# Fitting a nanobody to a Cro/CI family regulator

The site on this Cro/CI family transcriptional regulator from Neisseriales posed a mixed chemical problem: its largely helical surface combined aromatic and aliphatic side chains with exposed backbone and charges of both signs. A binder had to cover the greasy parts without stranding the polar ones. All structures and outcomes here were predicted by computation, and none was tested experimentally.

Target: MKKQFVLSYFGGPSRTARAIGIKPPSVHGWPDDIPDSAVGRIVRLRPDAWAAWVGLQCQADEGNPSLQPGNPAGR

Starting nanobody: EVQLQASGGGLVQAGGSLRLSCAASGRTRIYFSRAWFRQAPGKEREFVTAISLVEGRTSYTDSVKGRFTISRDNAKNTVYLEMNSLKPEDTAVYYCATGRSAVTEEEIFYSPDSYWGQGTQVTVSS

Numbering is sequential along each chain, not by an antibody scheme. Initially, the binder's CDR1 loop placed R29 against target L56 and Q59, and F32 against target F5, Y9 and A52. CDR2 lay near target Y9, R46 and D48, while CDR3 followed target Y9 to G11 and reached target R15.

## Y31F/E107D

Binder Y31 had no consistent target contact, while E107 formed a salt bridge with target R15. The mutant came out ahead in the prediction and was carried forward. F31 remained out of contact, and the shorter D107 kept the bridge in a shifted pose. The contacts did not explain the gain.

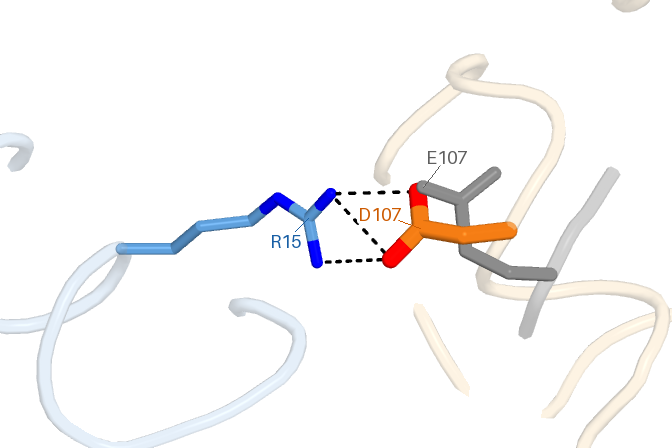
E107D beside target R15, with the old side chain gray, the new one orange and target residues blue. Each close-up shows one of several predicted models, with close polar atoms joined by dashes; the text goes by what most predictions agree on, which may be fewer bonds.

## E55L/R100L/S111T

Binder E55 bridged to target R46 while lying against the like-charged D48. In CDR3, R100 grazed target S8 and Y9, and S111 had no regular partner. These substitutions were predicted to diminish binding sharply and were discarded. The binder could not be placed reliably, leaving the cause unclear.

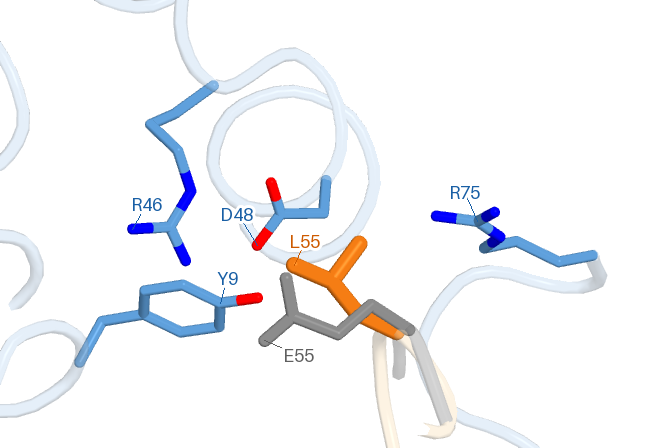
E55L laid onto the earlier pose, with target Y9, R46 and D48.

## I30F/S101K/V103L

Binder I30 brushed target L56, S101 hydrogen-bonded to the target backbone at Y9 and G11, and V103 rested on target F10 and R15. The mutant was predicted to bind far more weakly and was dropped. No dependable pose emerged. Every replacement was larger, so crowding was plausible, particularly where serine had approached the backbone.

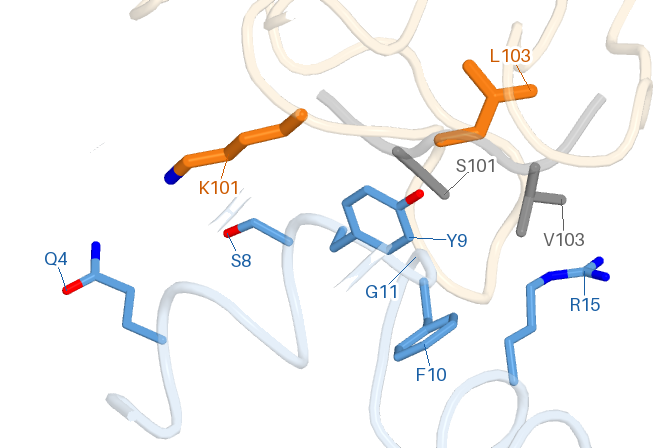
S101K and V103L near target Y9, F10, G11 and R15.

## I30G/S52N/R57T

Binder I30 lightly touched target L56, whereas S52 and R57 in CDR2 made no lasting contact. The predicted effect was positive, making this the best design so far. G30 still grazed target L56, T57 stayed free, and N52 hydrogen-bonded to target D48. The pose shifted, and binder E55 lost its bridge to target R46. Asparagine's longer reach may have helped, though its contribution was not isolated.

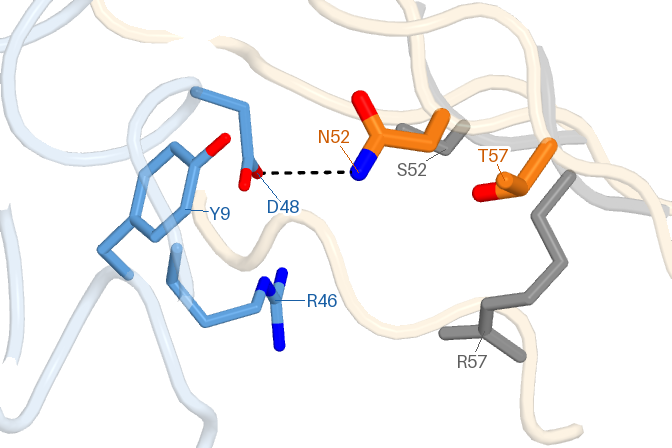
S52N and R57T with target Y9, R46 and D48.

## F32W/S101A/I108R

Binder F32 nestled against target F5, Y9, A52 and L56, S101 bonded to the target backbone, and I108 skimmed target R15. The mutant came out far behind in the prediction and was set aside. Its placement was uncertain, but alanine lacks serine's hydroxyl, tryptophan may have been too bulky, and arginine could have repelled target R15.

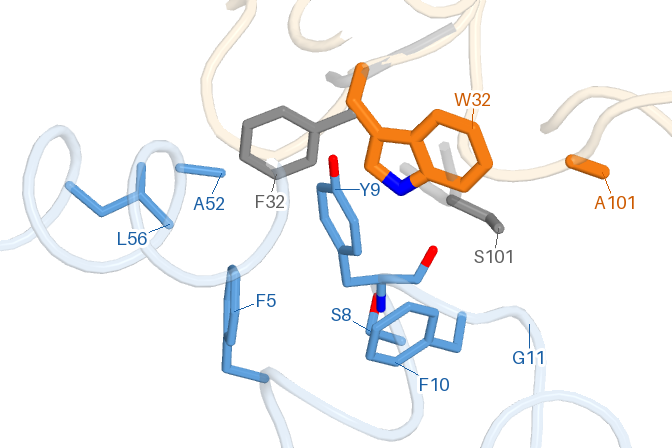
F32W and S101A laid onto the earlier pose, with target F5, Y9, G11, A52 and L56.

## F32M/S101P

Binder F32 covered the hydrophobic patch around target F5, and S101 bonded to the backbone of target Y9 and G11. The pair was predicted to destabilize the complex severely and was not kept. No credible pose resulted. Methionine lacks a flat aromatic face, and proline removes hydrogen-bond donors while constraining the loop; either could have mattered.

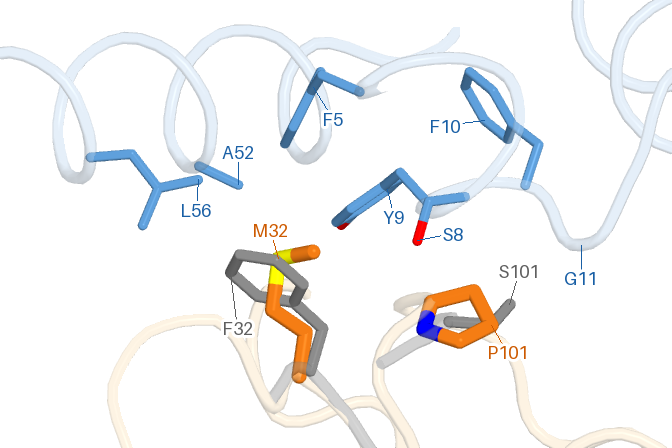
F32M and S101P superimposed on the earlier pose, with target F5, Y9, G11 and L56.

## E55T/G99S/D113N

Binder E55 pressed against target D48, acid beside acid, while G99 and D113 in CDR3 had no steady partners. The substitutions were predicted to boost binding, and the mutant became the best design so far. T55 kept the contact without the charge, S99 remained unengaged, and N113 hydrogen-bonded to target S8. Binder S101 traded its backbone partner at target G11 for S8. Reduced repulsion and the added hydrogen bond were both reasonable explanations.

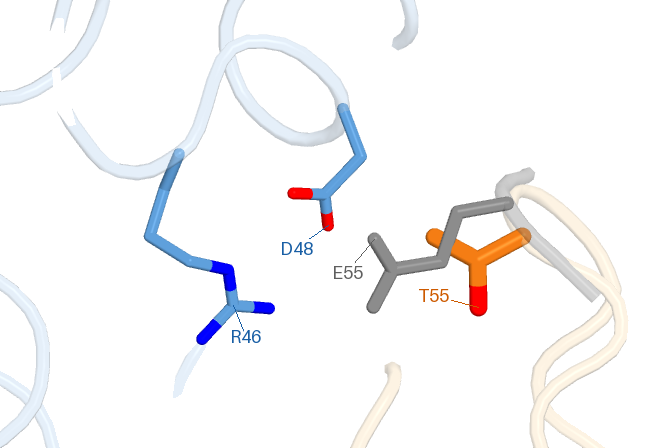
E55T beside target R46 and D48.

## R100K/S101G/I108K

Binder R100 brushed target S8 and Y9, S101 bonded to their backbone, and I108 now rested on target G11. The predicted effect was strongly negative, and the mutant was dropped. No trustworthy pose was found. Glycine may have cost hydrogen bonds and loosened the loop, while K108 put charge at a formerly nonpolar contact.

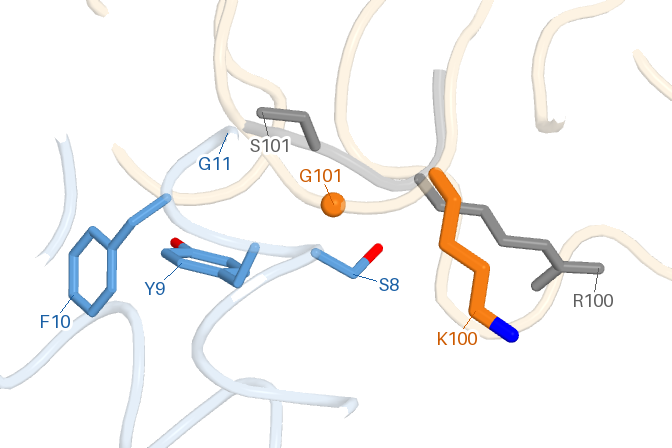
S101G and R100K laid onto the earlier pose, with target S8 through G11.

## A102G/V103A/E105W

Binder A102 lay against target Y9 and shared a main-chain hydrogen bond with it. Binder V103 covered target F10 and R15, and E105 paired with that arginine. The mutant was predicted to bind much more weakly and was discarded.

In the shifted pose, G102 kept the main-chain bond, A103 only grazed target Y9 and F10, and W105 leaned on target R15 without a salt bridge. Binder N52 gained a hydrogen bond to target Y9, but V54 left that ring and R29 lost its bond to target Q59. Poorer packing and lost charge pairing probably contributed.

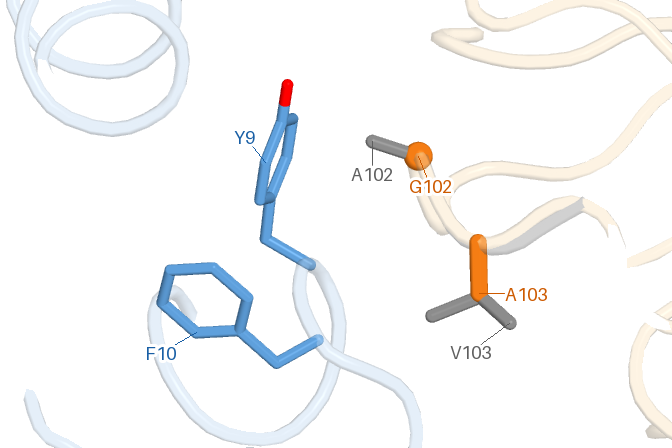
V103A and A102G near target Y9 and F10, with the old binder laid onto the new pose.

## T55E/A102P

Binder T55 touched target D48, and A102 made the main-chain bond to target Y9. The mutant came out behind in the prediction and was not retained. E55 restored the like-charge pairing, while P102 touched target Y9 without the bond, consistent with proline's missing amide hydrogen. As the pose moved, binder S101 settled against target Y9, V54 left it, and F32 lost target F5 and L56. Either substitution could have been responsible.

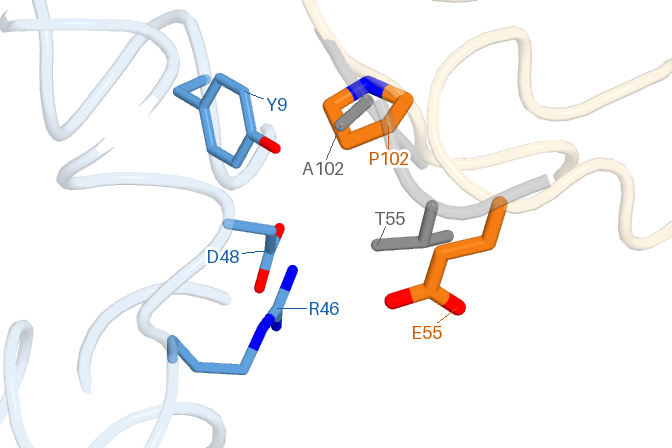
A102P and T55E with target Y9, R46 and D48.

## R29L/G30F/E105I

Binder R29 hydrogen-bonded to target Q59 and the L56 backbone, G30 skimmed that leucine, and E105 bridged to target R15. The substitutions were predicted to diminish binding greatly and were dropped. L29 and F30 both met target L56 in an altered pose, but I105 had no steady contact and binder D107 also lost target R15. The new hydrophobic contacts apparently could not replace the polar ones.

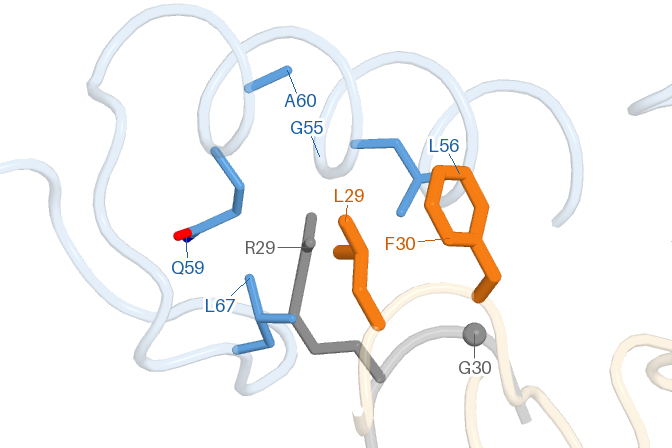
R29L and G30F near target L56 and Q59.

## R29P/N52D/T104I

Binder R29 bonded to target L56 and Q59, N52 by now only brushed target Y9 and D48, and T104 had no regular partner. Predicted binding was essentially unchanged, so the best design so far stood. The pose shifted, with P29 grazing target L56, Q59, A73 and G74, D52 near the like-charged target D48, and I104 free. The arginine's hydrogen bonds therefore seemed dispensable, at least in this combination.

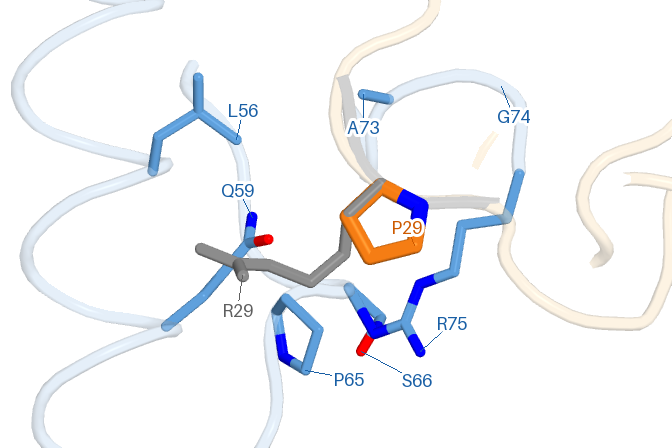
R29P near target L56, Q59, A73 and G74, with the old binder laid onto the new pose.

## R29L/F32Y/N52M

Binder R29 engaged target L56 and Q59, F32 covered the hydrophobic patch, and N52 lightly met target Y9 and D48. The mutant fell far behind in the prediction and was set aside. In a changed pose, L29 lost contact, Y32 retained only target F5, and M52 grazed target Y9. Binder V54 lost its packing on target Y9, and S101 its bond there. Tyrosine's hydroxyl may have suited the nonpolar patch poorly.

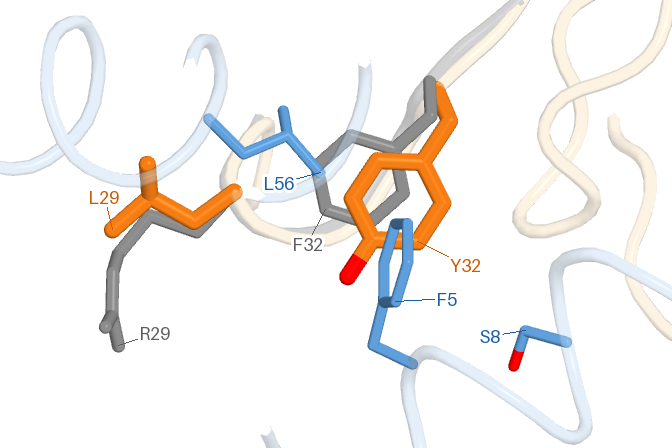
R29L and F32Y near target F5, S8 and L56, with the old binder laid onto the new pose.

## F32Q/R100Y/S101L

Binder F32 sat on the hydrophobic patch, while R100 skimmed target S8 and Y9 and S101 bonded to their backbone. The combination was predicted to destabilize the complex heavily and was discarded. Its geometry was unresolved, but a polar amide on a greasy surface and a leucine facing backbone polar groups both seemed mismatched.

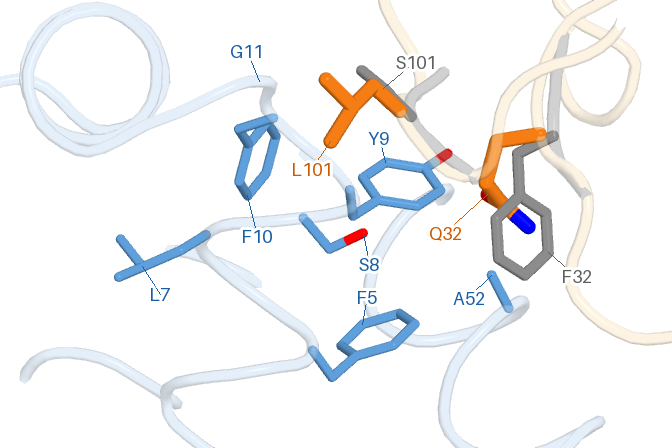
F32Q and S101L laid onto the earlier pose, with target F5, S8, Y9 and A52.

## F32L/R100S/A102G

Binder F32, R100 and A102 all met target Y9: through packing, a glancing touch, and packing with a main-chain bond, respectively. The predicted effect was large and negative, and the mutant was not kept. No reliable pose emerged even with binder S101 intact. Leucine may have covered the patch less fully, and glycine may have made CDR3 too flexible.

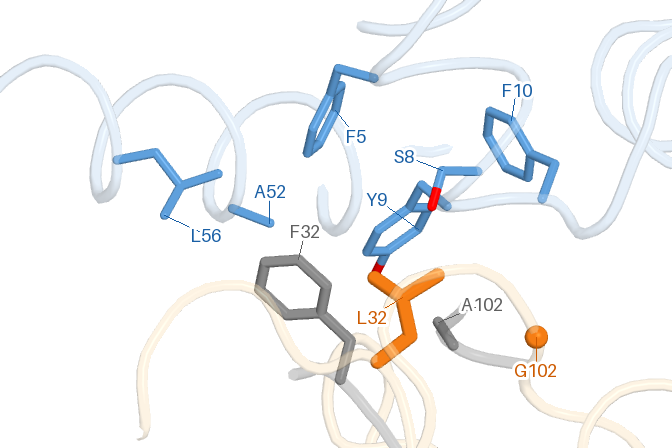
F32L and A102G superimposed on the earlier pose, with target F5, Y9, A52 and L56.

## N52L/S101D/A102G

Binder N52 grazed target Y9 and D48, while S101 and A102 hydrogen-bonded along the target backbone. The mutant was predicted to bind far more weakly and was dropped. It could not be positioned with confidence. Aspartate normally cannot donate a side-chain hydrogen bond as serine does, and might have been repelled by backbone carbonyls.

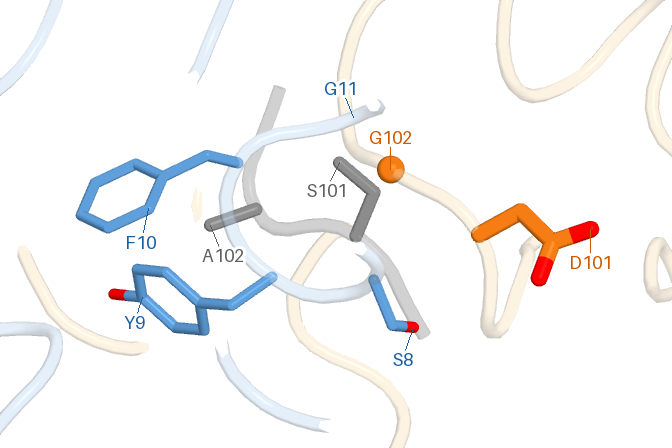
S101D and A102G laid onto the earlier pose, with target S8 through G11.

## R29F/G30K/V103S

Binder R29 bonded to target L56 and Q59, G30 brushed that leucine, and V103 lay on target F10 and R15. The substitutions were predicted to diminish binding and were not adopted. The pose moved: F29 rested on target L56 and Q59, K30 grazed the leucine, and S103 only skimmed target Y9, F10 and R15. Since losing binder R29 had once been tolerated, reduced packing at 103 seemed the likelier cause.

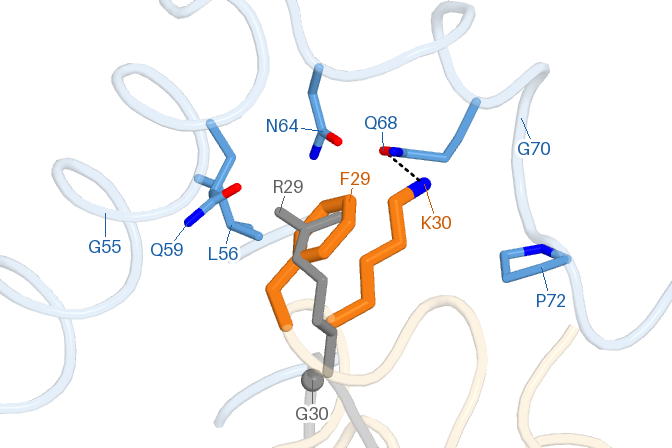
R29F and G30K near target G55, L56 and Q59.

## S101L/N113Y

Binder S101 hydrogen-bonded to the backbone of target S8 and Y9, and N113 to target S8. The mutant came out far behind in the prediction and was discarded. No dependable arrangement was found. Bulky replacements probably disrupted the close polar contacts around target S8.

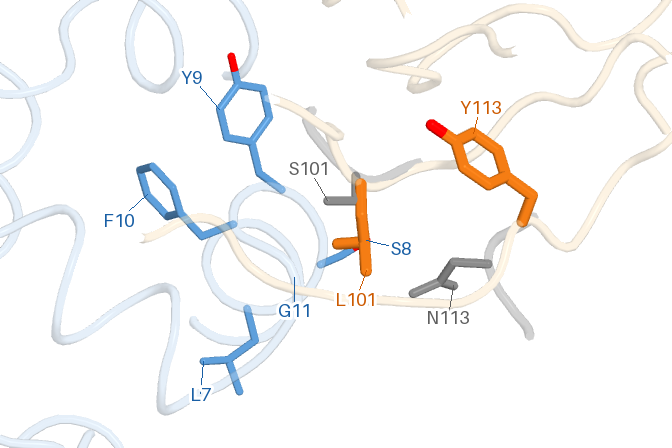
S101L and N113Y laid onto the earlier pose, with target L7 through G11.

## What this target wants from a binder

The overall best design combined Y31F/E107D, I30G/S52N/R57T and E55T/G99S/D113N. It was predicted to bind much more tightly than the starting nanobody, with a confidently modelled interface.

Final nanobody: EVQLQASGGGLVQAGGSLRLSCAASGRTRGFFSRAWFRQAPGKEREFVTAINLVTGTTSYTDSVKGRFTISRDNAKNTVYLEMNSLKPEDTAVYYCATSRSAVTEEDIFYSPNSYWGQGTQVTVSS

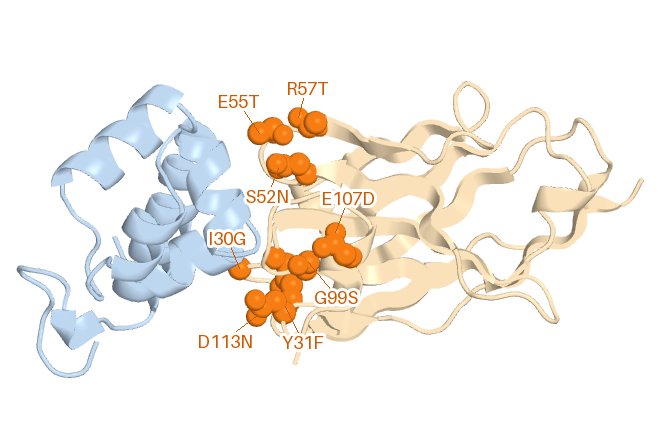
The whole final complex, with the target pale blue, the binder pale orange and side chains that differ from the start as orange spheres.

Because substitutions always came in groups, preferences at single positions remained inferences. The predictions favored phenylalanine at binder position 32, against target F5, Y9, A52 and L56, and small residues at 101 and 102: serine to hydrogen-bond with the backbone of target S8 and Y9, and alanine to make the main-chain bond. Every mutant altering any of these came out behind.

They also favored a compact hydrophobe, binder V103, on target F10 and R15, with the acidic binder residues E105 and D107 pairing with that arginine. Near target D48, uncharged binder V54 and T55 suited the surface. Binder I108 on target G11 and the N113 amide at target S8 completed the interface, along with binder R29, which appeared replaceable in one setting.

The predictions argued against bulk, charge or loss of the hydroxyl at binder position 101, glycine or proline at 102, a smaller residue at 103, a hydrophobe at 105, an acid at 55, and even other aromatic rings at 32.